A histidine in a helix of the target, with the starting nanobody's CDR1 gathered around it, is the landmark of this binding site. The target is a uracil-DNA glycosylase-like domain-containing protein from Cystobacterineae, possibly a single domain of it. Every structure and outcome described here is computed, and none rests on a binding measurement.

Target sequence: MVAEVRPRMIIALGPVAAQAFLGVGFRMHLSRGQLLDTRWAEGWMATFDPEAVLRLPEGRARAEARIHFEADLRSAAAWLRQRLTGEARARRVEGP

Starting nanobody: EVQLVESGGGLVQAGGSLRLSCVASGIIISRNIMAWYRQPPGNERDWVATIFGGFTYYADSVKGRFTVSRDNAKNTLYLQMNSLEPEDTATYYCWDLYNDIWGQGTLVTVSS

This is the structural model for those sequences.
């Protein structure tokens, strides 16, 4: 039995990981960087495999790919911060 | 369902030119980071060129001789290879970074 705890966020790295959650119909180029509410997490996001970035040589091409990967992660982080801030405000309203 | 299919390889004399094609299905190449690699006989797979957005990047060994481009209407990636040398002999692969998918490869043989 997998844990009954549902994490706030799951980040699937690469198409194989993403397909394990969403099936063989998953398409990274259409869905990377998008936050989805799934049965596994309120904030589910896929991005490409960072090991694929390392297939590119050091230099401009790798740097550009890394920028896109980091932008996806920053999107996920921003989403998570907004959720946690909203919950903190809700608790204060319900307090004394 | 995602496939990349290379074509256009063959035997060519040194100094000659060849254009390779990579037809994609199940992906949209303009929304991906696409690259060409090559594997010389008995050697590791080497990076050749990358395209994404309006930017292209080349290995030093092919700069000025090779040009990567795409035709979005045909969902096809191209590699124009000019001034070919025997050292360019290899199996050429296209690669989609986002999906980590390779084609089957197309063999280029450059004779001296």
């Amino acid at each position: 039995m997998v844990a009954e705890v549902r994490p706030r966020m799951i980040i699937a790295l690469g198409p194989v990981a993403a397909q394990a959650f969403l099936g063989v119909g998953f398409r990274m180029h259409l869905s990377r960087g998008q936050l989805l509410d799934t049965r596994w997490a309120e904030g589910w996001m896929a991005t490409f495999d960072p090991e694929a970035v390392l297939r590119l040589p050091e230099g401009r091409a790798r740097a550009e790919a890394r920028i896109h990967f980091e932008a996806d992660l920053r999107s996920a982080a921003a989403w998570l911060r907004q959720r946690l801030t909203g919950e903190a405000r809700a608790r204060r309203v319900e307090g004394p | 369902e995602v496939q990349l299919v290379e074509s256009g390889g063959g035997l060519v004399q040194a100094g000659g030119s060849l254009r390779l094609s990579c037809v994609a299905s199940g992906i949209i190449i303009s929304r991906n980071i696409m690259a060409w690699y090559r594997q010389p006989p008995g050697n590791e797979r080497d990076w050749v060129a990358t395209i994404f957005g309006g930017f292209t990047y080349y290995a030093d060994s092919v700069k000025g001789r090779f040009t990567v481009s795409r035709d979005n209407a045909k969902n096809t990636l191209y590699l124009q290879m000019n001034s070919l040398e025997p050292e360019d002999t290899a199996t050429y692969y296209c690669w989609d970074l986002y999906n980590d998918i390779w084609g089957q490869g197309t063999l280029v043989t450059v004779s001296s």

Residues are numbered sequentially along each chain, without an antibody numbering scheme. Each variant is compared with the template, the best design up to that point.

The variant carrying I27Q and W95T ranks far lower than the starting design. In the template, Ile27 of CDR1 rests against target His29, and Trp95 of CDR3 lies across target Ala52, Arg55 and Leu56. The variant cannot be placed reliably, so its contacts are unknown. Threonine probably cannot cover the surface that an indole ring does, although either substitution could be responsible.

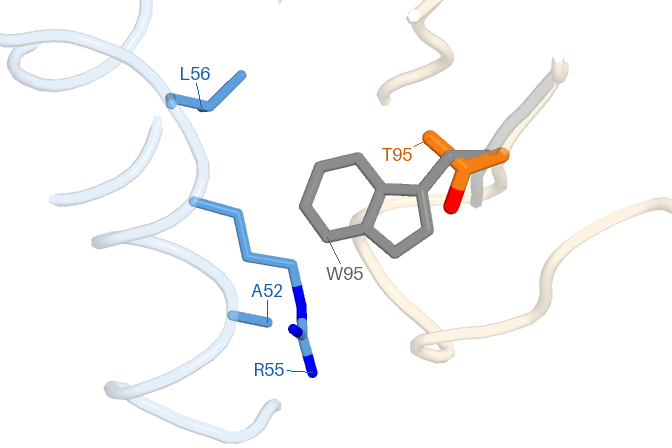
W95T beside target Ala52, Arg55 and Leu56, with the variant laid onto the template's pose (old side chain gray, new one orange, target residues blue). Throughout, dashed lines are the polar contacts of just the one model drawn; a bond that most other predictions lack is treated as absent in the text.

Combining I28R with L97V is predicted to be severely damaging. The binder's Ile28 normally touches target His29 and hydrogen-bonds to it through the backbone, while Leu97 of CDR3 meets a nonpolar patch formed by target Phe48, Ala52 and Leu56. No dependable pose emerges for the variant. Valine may be too short for the patch, and arginine may be a poor replacement for a compact hydrophobic side chain.

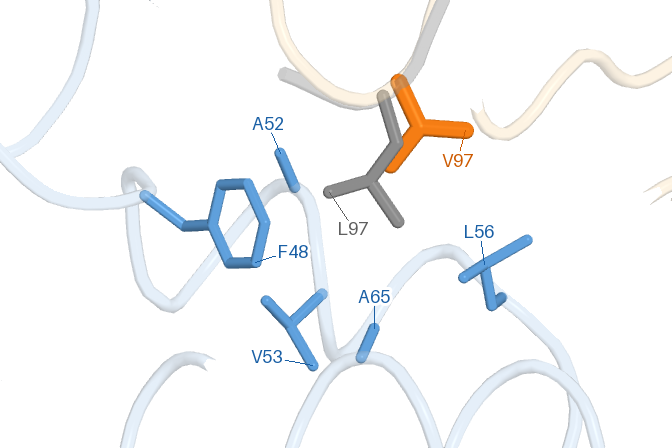
L97V with target Phe48, Ala52, Val53, Leu56 and Ala65.

With N32G and L97M, predicted affinity decreases. These substitutions remove the CDR1 side chain of Asn32, which leans on target His29, and offer the nonpolar patch a more flexible residue. The binding mode is again uncertain, so a cost from added flexibility is only a conjecture.

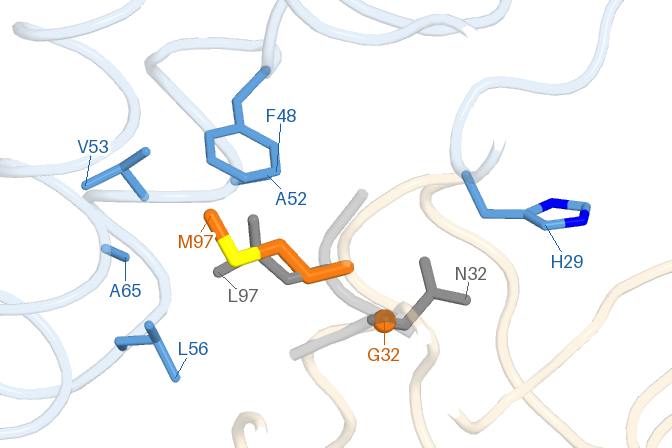
L97M and N32G with target His29, Phe48, Ala52 and Leu56.

G26E ranks higher, and this variant becomes the template. Gly26 of CDR1 makes a backbone hydrogen bond to Arg27 in a target loop, whereas glutamate forms a salt bridge with the same arginine. The binder's Asn99 also gains a hydrogen bond to target His29. Because the substitution stands alone, the improvement belongs to it, most plausibly through the pairing of opposite charges.

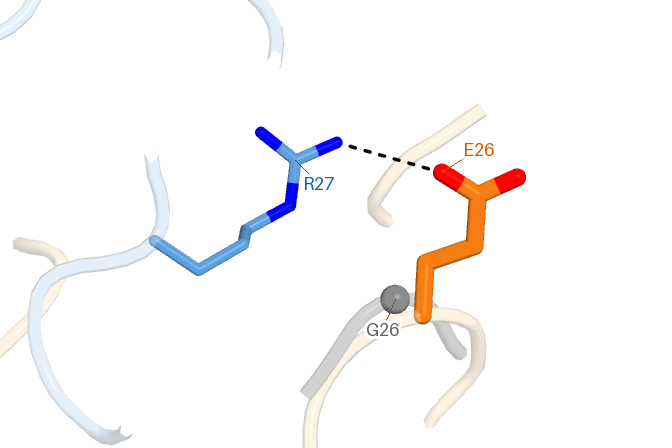
G26E beside target Arg27.

Predicted affinity increases with F52I and N99E, and both are carried forward. In CDR2, Phe52 contacts target Glu64 and His68, while the smaller isoleucine contacts Glu64 and Ala65. In CDR3, Asn99 already hydrogen-bonds to target His29 and the Met28 backbone. Glutamate keeps those bonds, adds one to the His29 backbone and lies against target Arg27 and Met28. Its longer reach and negative charge appear well suited to backbone amides beside an arginine. The binder's Ile33 and Thr50 also pick up target His68 and Leu56, respectively, and the gain cannot be assigned to either substitution alone.

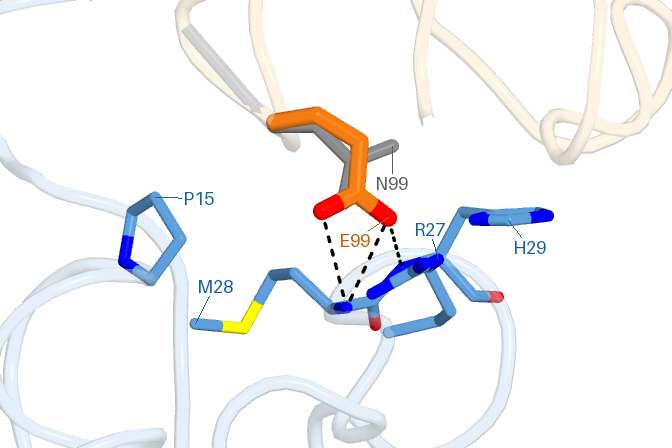
N99E among target Pro15, Arg27, Met28 and His29.

The pair Y57E and L97F is predicted to be advantageous and enters the template. Tyr57 of CDR2 rests on target Arg60 and Ala61, whereas glutamate lies against Gly59 and Arg60 and hydrogen-bonds to the Arg60 backbone. At binder position 97, phenylalanine retains leucine's contacts with target Phe48, Ala52 and Leu56 and extends to Val53 and Ala65, apparently filling the patch more completely. Either change could drive the gain.

The surrounding interface also adjusts. The binder's Phe55 now reaches target Arg60, its Asp100 reaches target Pro15, and its Ile33 exchanges target Ala65 for Ala61. Target His29 loses its contact with Ile27 and its backbone bond from Ile28, both in CDR1, which suggests that these interactions are dispensable.

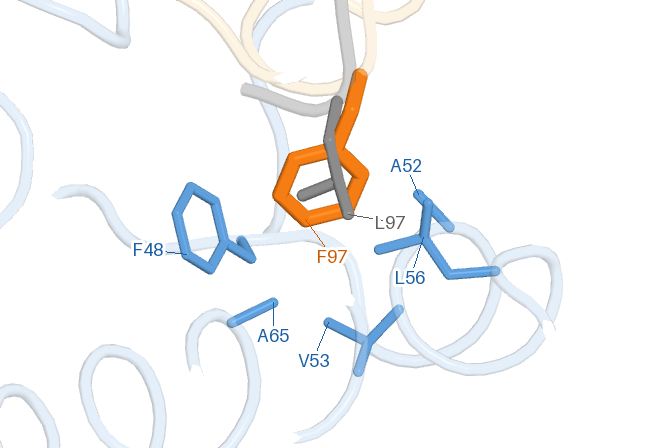
L97F with target Phe48, Ala52, Val53, Leu56 and Ala65.

E57L on its own ranks far lower. Leucine only grazes target Pro57 and Ala61, giving up glutamate's packing and its bond to the Arg60 backbone, and the binder's Ile33 and Ile52 both lose target Ala61. A side chain of similar size is evidently not enough, and the position seems to need a hydrogen-bond acceptor, a negative charge, or both.

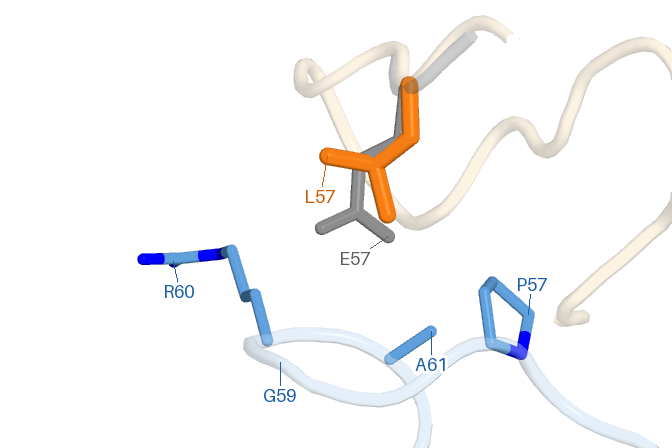
E57L beside target Pro57, Gly59, Arg60 and Ala61.

Restoring two starting residues through E57Y and E99N causes a large decrease in predicted affinity. Tyrosine still touches target Arg60 but lacks the backbone bond, and asparagine merely brushes target Pro15 and the stretch from Arg27 to His29. Since the binder's Phe97 is still present, its ring apparently cannot compensate for losing both carboxylates.

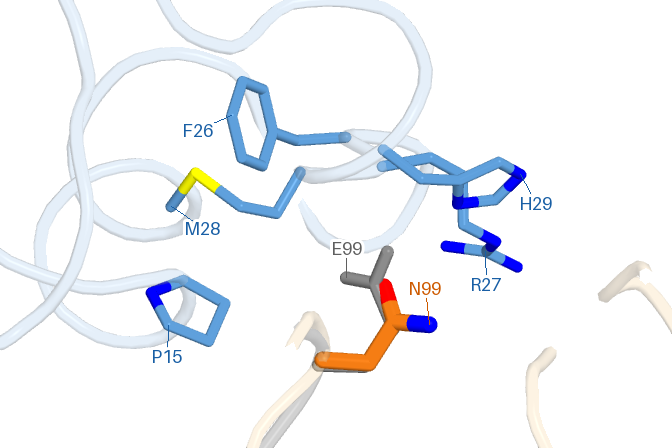
E99N with target Pro15 and Phe26 through His29.

A variant with I33L and E99K ranks far below the template. Leucine keeps the contact of the binder's Ile33 with target Ala61 and adds Leu56. Lysine, however, loses glutamate's hydrogen bonds and only skims target Pro15, while the binder's Val2 and Ile52 lose packing. Charge reversal beside target Arg27 is the likelier cause, especially as lysine cannot accept bonds from backbone amides.

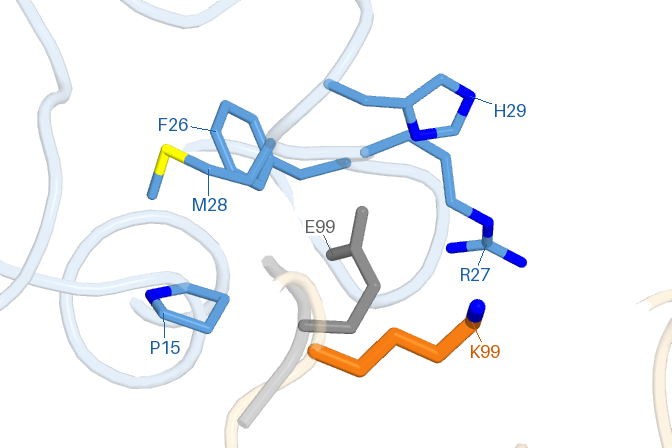
E99K with target Pro15 and Phe26 through His29.

Together, I33F and F97Y are predicted to be strongly damaging. At binder position 33, the contact moves from target Ala61 to Glu64, Ala65 and His68. Tyrosine touches the same target residues as Phe97, so the contacts do not readily explain the loss. Burying a hydroxyl in the nonpolar patch may be costly, as may crowding a ring against the helix.

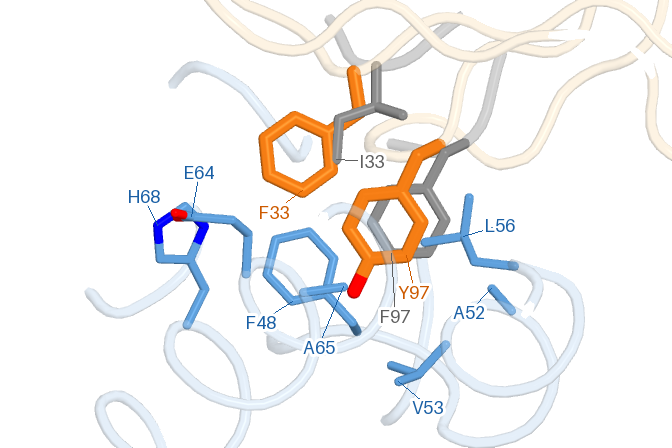
F97Y and I33F with target Phe48, Ala52, Val53, Leu56, Glu64, Ala65 and His68.

When I33F is paired with Y98F, the design ranks lower. The binder's Phe33 here trades target Ala61 for Leu56, Glu64 and Ala65, and its Glu57 loses target Gly59. Phe98 in CDR3 preserves tyrosine's contacts with target His29 and Phe48 and adds Met28. Suspicion therefore falls on the bulk at position 33, although that substitution is not isolated.

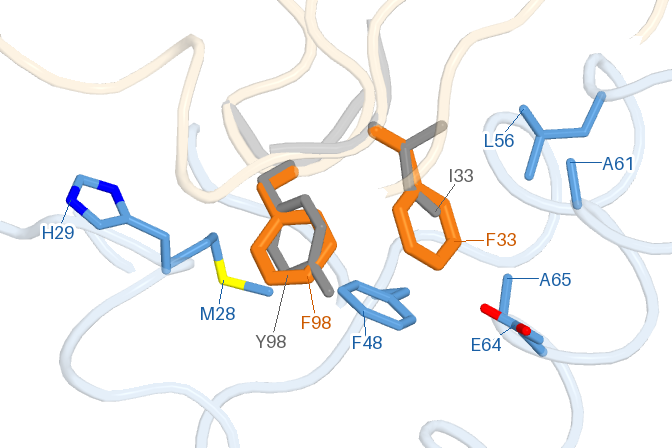
Y98F and I33F with target Met28, His29, Phe48, Leu56, Ala61, Glu64 and Ala65.

Predicted affinity decreases with F55K and E99R. Lysine lies against target Arg60 as the binder's Phe55 does, though it brings like charges together. Arginine at binder position 99 forfeits the bonds to target Met28 and His29 and scarcely reaches Pro15, while the binder's Val2 and Ile52 lose target Arg27 and Glu64, respectively. The resemblance to E99K suggests that this part of the target disfavors a positive partner.

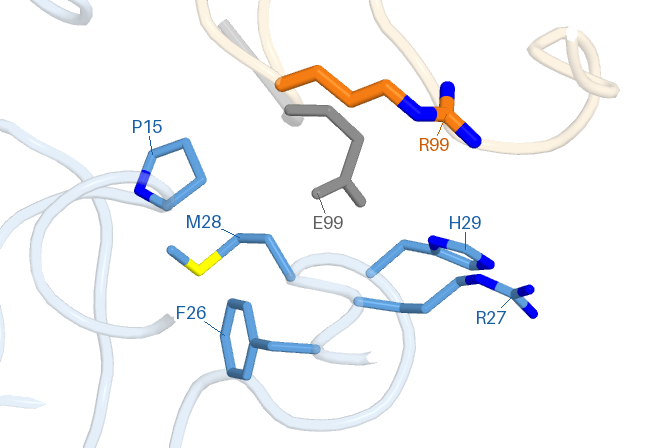
E99R with target Pro15 and Phe26 through His29.

Y98S is predicted to be tolerated, ranking about level with the template, which is retained. Tyrosine rests against target His29 and Phe48, whereas serine makes only glancing contacts there. The ring thus seems to contribute little overall, despite its place in the interface.

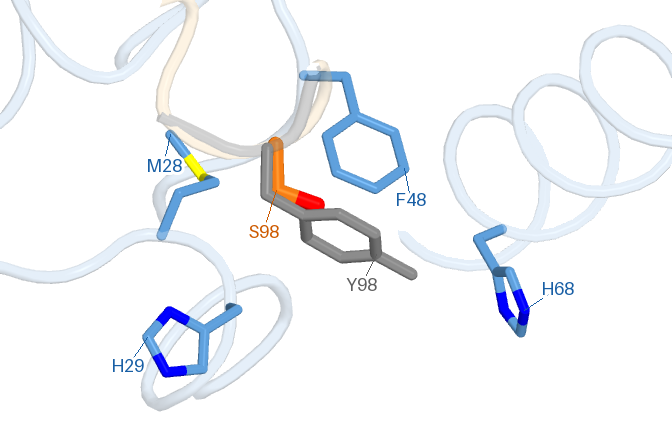
Y98S beside target Met28, His29, Phe48 and His68.

The combination of I33A and E99N ranks lower. Alanine hardly reaches target Ala61, against which isoleucine sits, and asparagine again fails to hold the bonds to target Met28 and His29. In CDR2, Ile52 loses target Glu64 and Glu57 loses its packing against target Arg60. Both substitutions shorten a contacting side chain, and both may contribute.

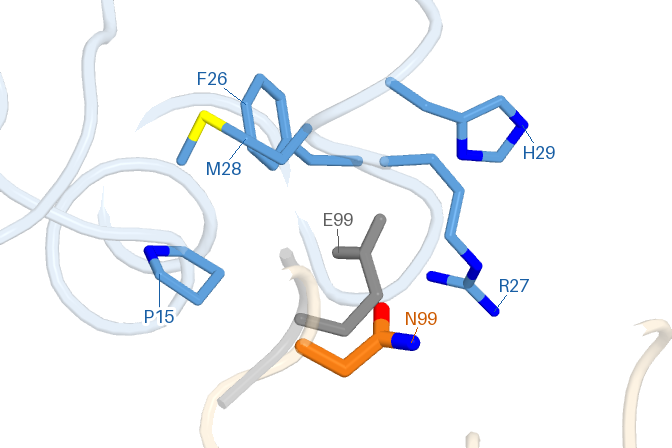
E99N near target Pro15, Phe26, Arg27, Met28 and His29.

F55S leaves predicted affinity essentially unchanged, and the template stays as it is. Serine touches target Arg60 just as phenylalanine does, so an aromatic ring appears unnecessary here. This tolerance hints that E99R explains the earlier loss with F55K, although serine does not test a positive charge.

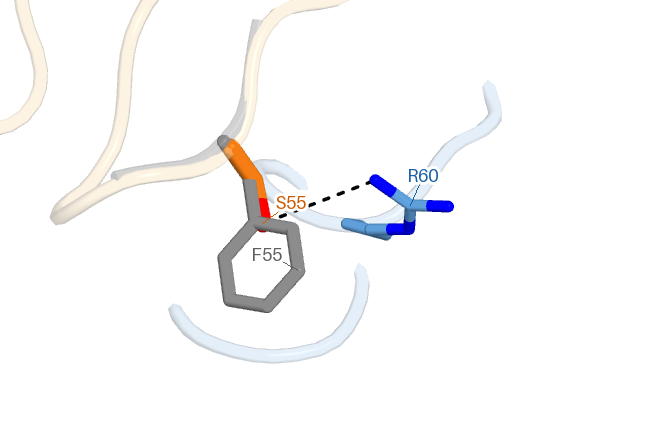
F55S beside target Arg60.

Introducing F97A with D100N decreases predicted affinity sharply. Alanine vacates the nonpolar patch, keeping only a marginal contact with target Ala52. Asp100 of CDR3 forms a salt bridge with target Arg55 but lies near the like-charged Asp49. Asparagine removes that repulsion while reducing the bridge to a hydrogen bond. CDR1 regains earlier contacts with target Arg27 and His29, yet these do not offset what is probably a loss of both hydrophobic burial and charge pairing.

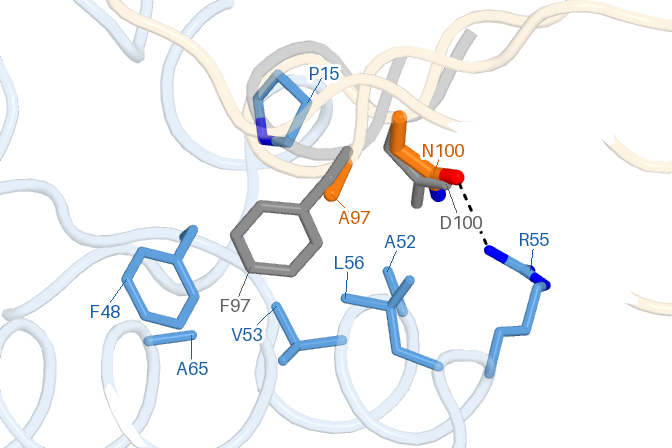
D100N and F97A with target Pro15, Phe48, Ala52, Val53, Arg55, Leu56 and Ala65.

The variant bearing E99N and D100N ranks far lower. The binder's Asn99 loses the bonds to target Met28 and His29, while its Asn100 keeps the contact with target Pro15 and holds Arg55 by a hydrogen bond in place of the salt bridge. Neutralizing these adjacent acids seems to cost much more than any relief gained near target Asp49.

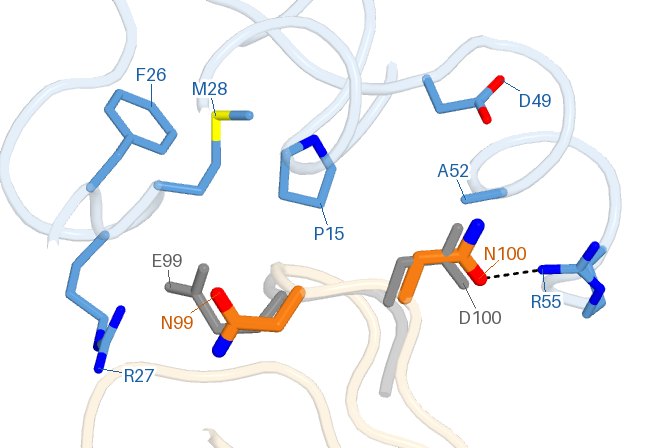
E99N and D100N with target Pro15, Arg27, Met28, Asp49 and Arg55.

The best design overall carries G26E, F52I, Y57E, L97F and N99E. It ranks far higher than the starting nanobody, and its interface is modelled with confidence.

Final sequence: EVQLVESGGGLVQAGGSLRLSCVASEIIISRNIMAWYRQPPGNERDWVATIIGGFTEYADSVKGRFTVSRDNAKNTLYLQMNSLEPEDTATYYCWDFYEDIWGQGTLVTVSS

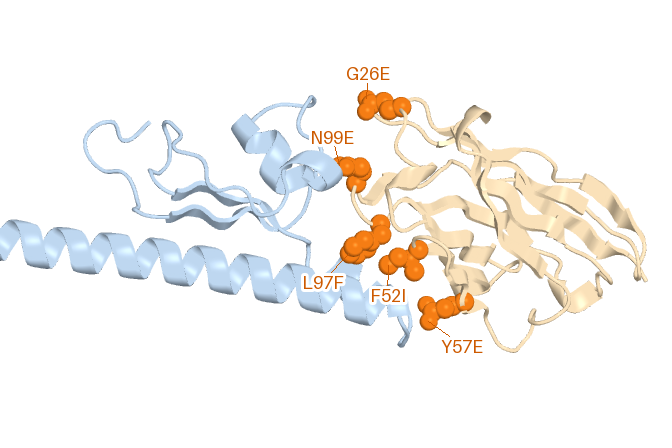
The whole final complex, with the target pale blue, the binder pale orange and the side chains that differ from the start as orange spheres.

The predictions favor a binder that surrounds a hydrophobic center with acidic side chains. The clearest evidence, from single substitutions, supports Glu26 opposite target Arg27 and Glu57 at the backbone of target Arg60. Paired substitutions point to Glu99 for bonding to target Met28 and His29, to Phe97 for filling the patch around target Phe48 and Leu56, and more tentatively to keeping Trp95 and Asp100 against target Arg55. Isoleucine appears to suit binder positions 33 and 52, while positions 55 and 98 each tolerate serine. The changes to avoid, on these predictions, are removal of the carboxylate at binder position 57 and, with less certainty, a neutral or positive residue at 99, a small or hydroxyl-bearing side chain at 97, and an aromatic ring at 33.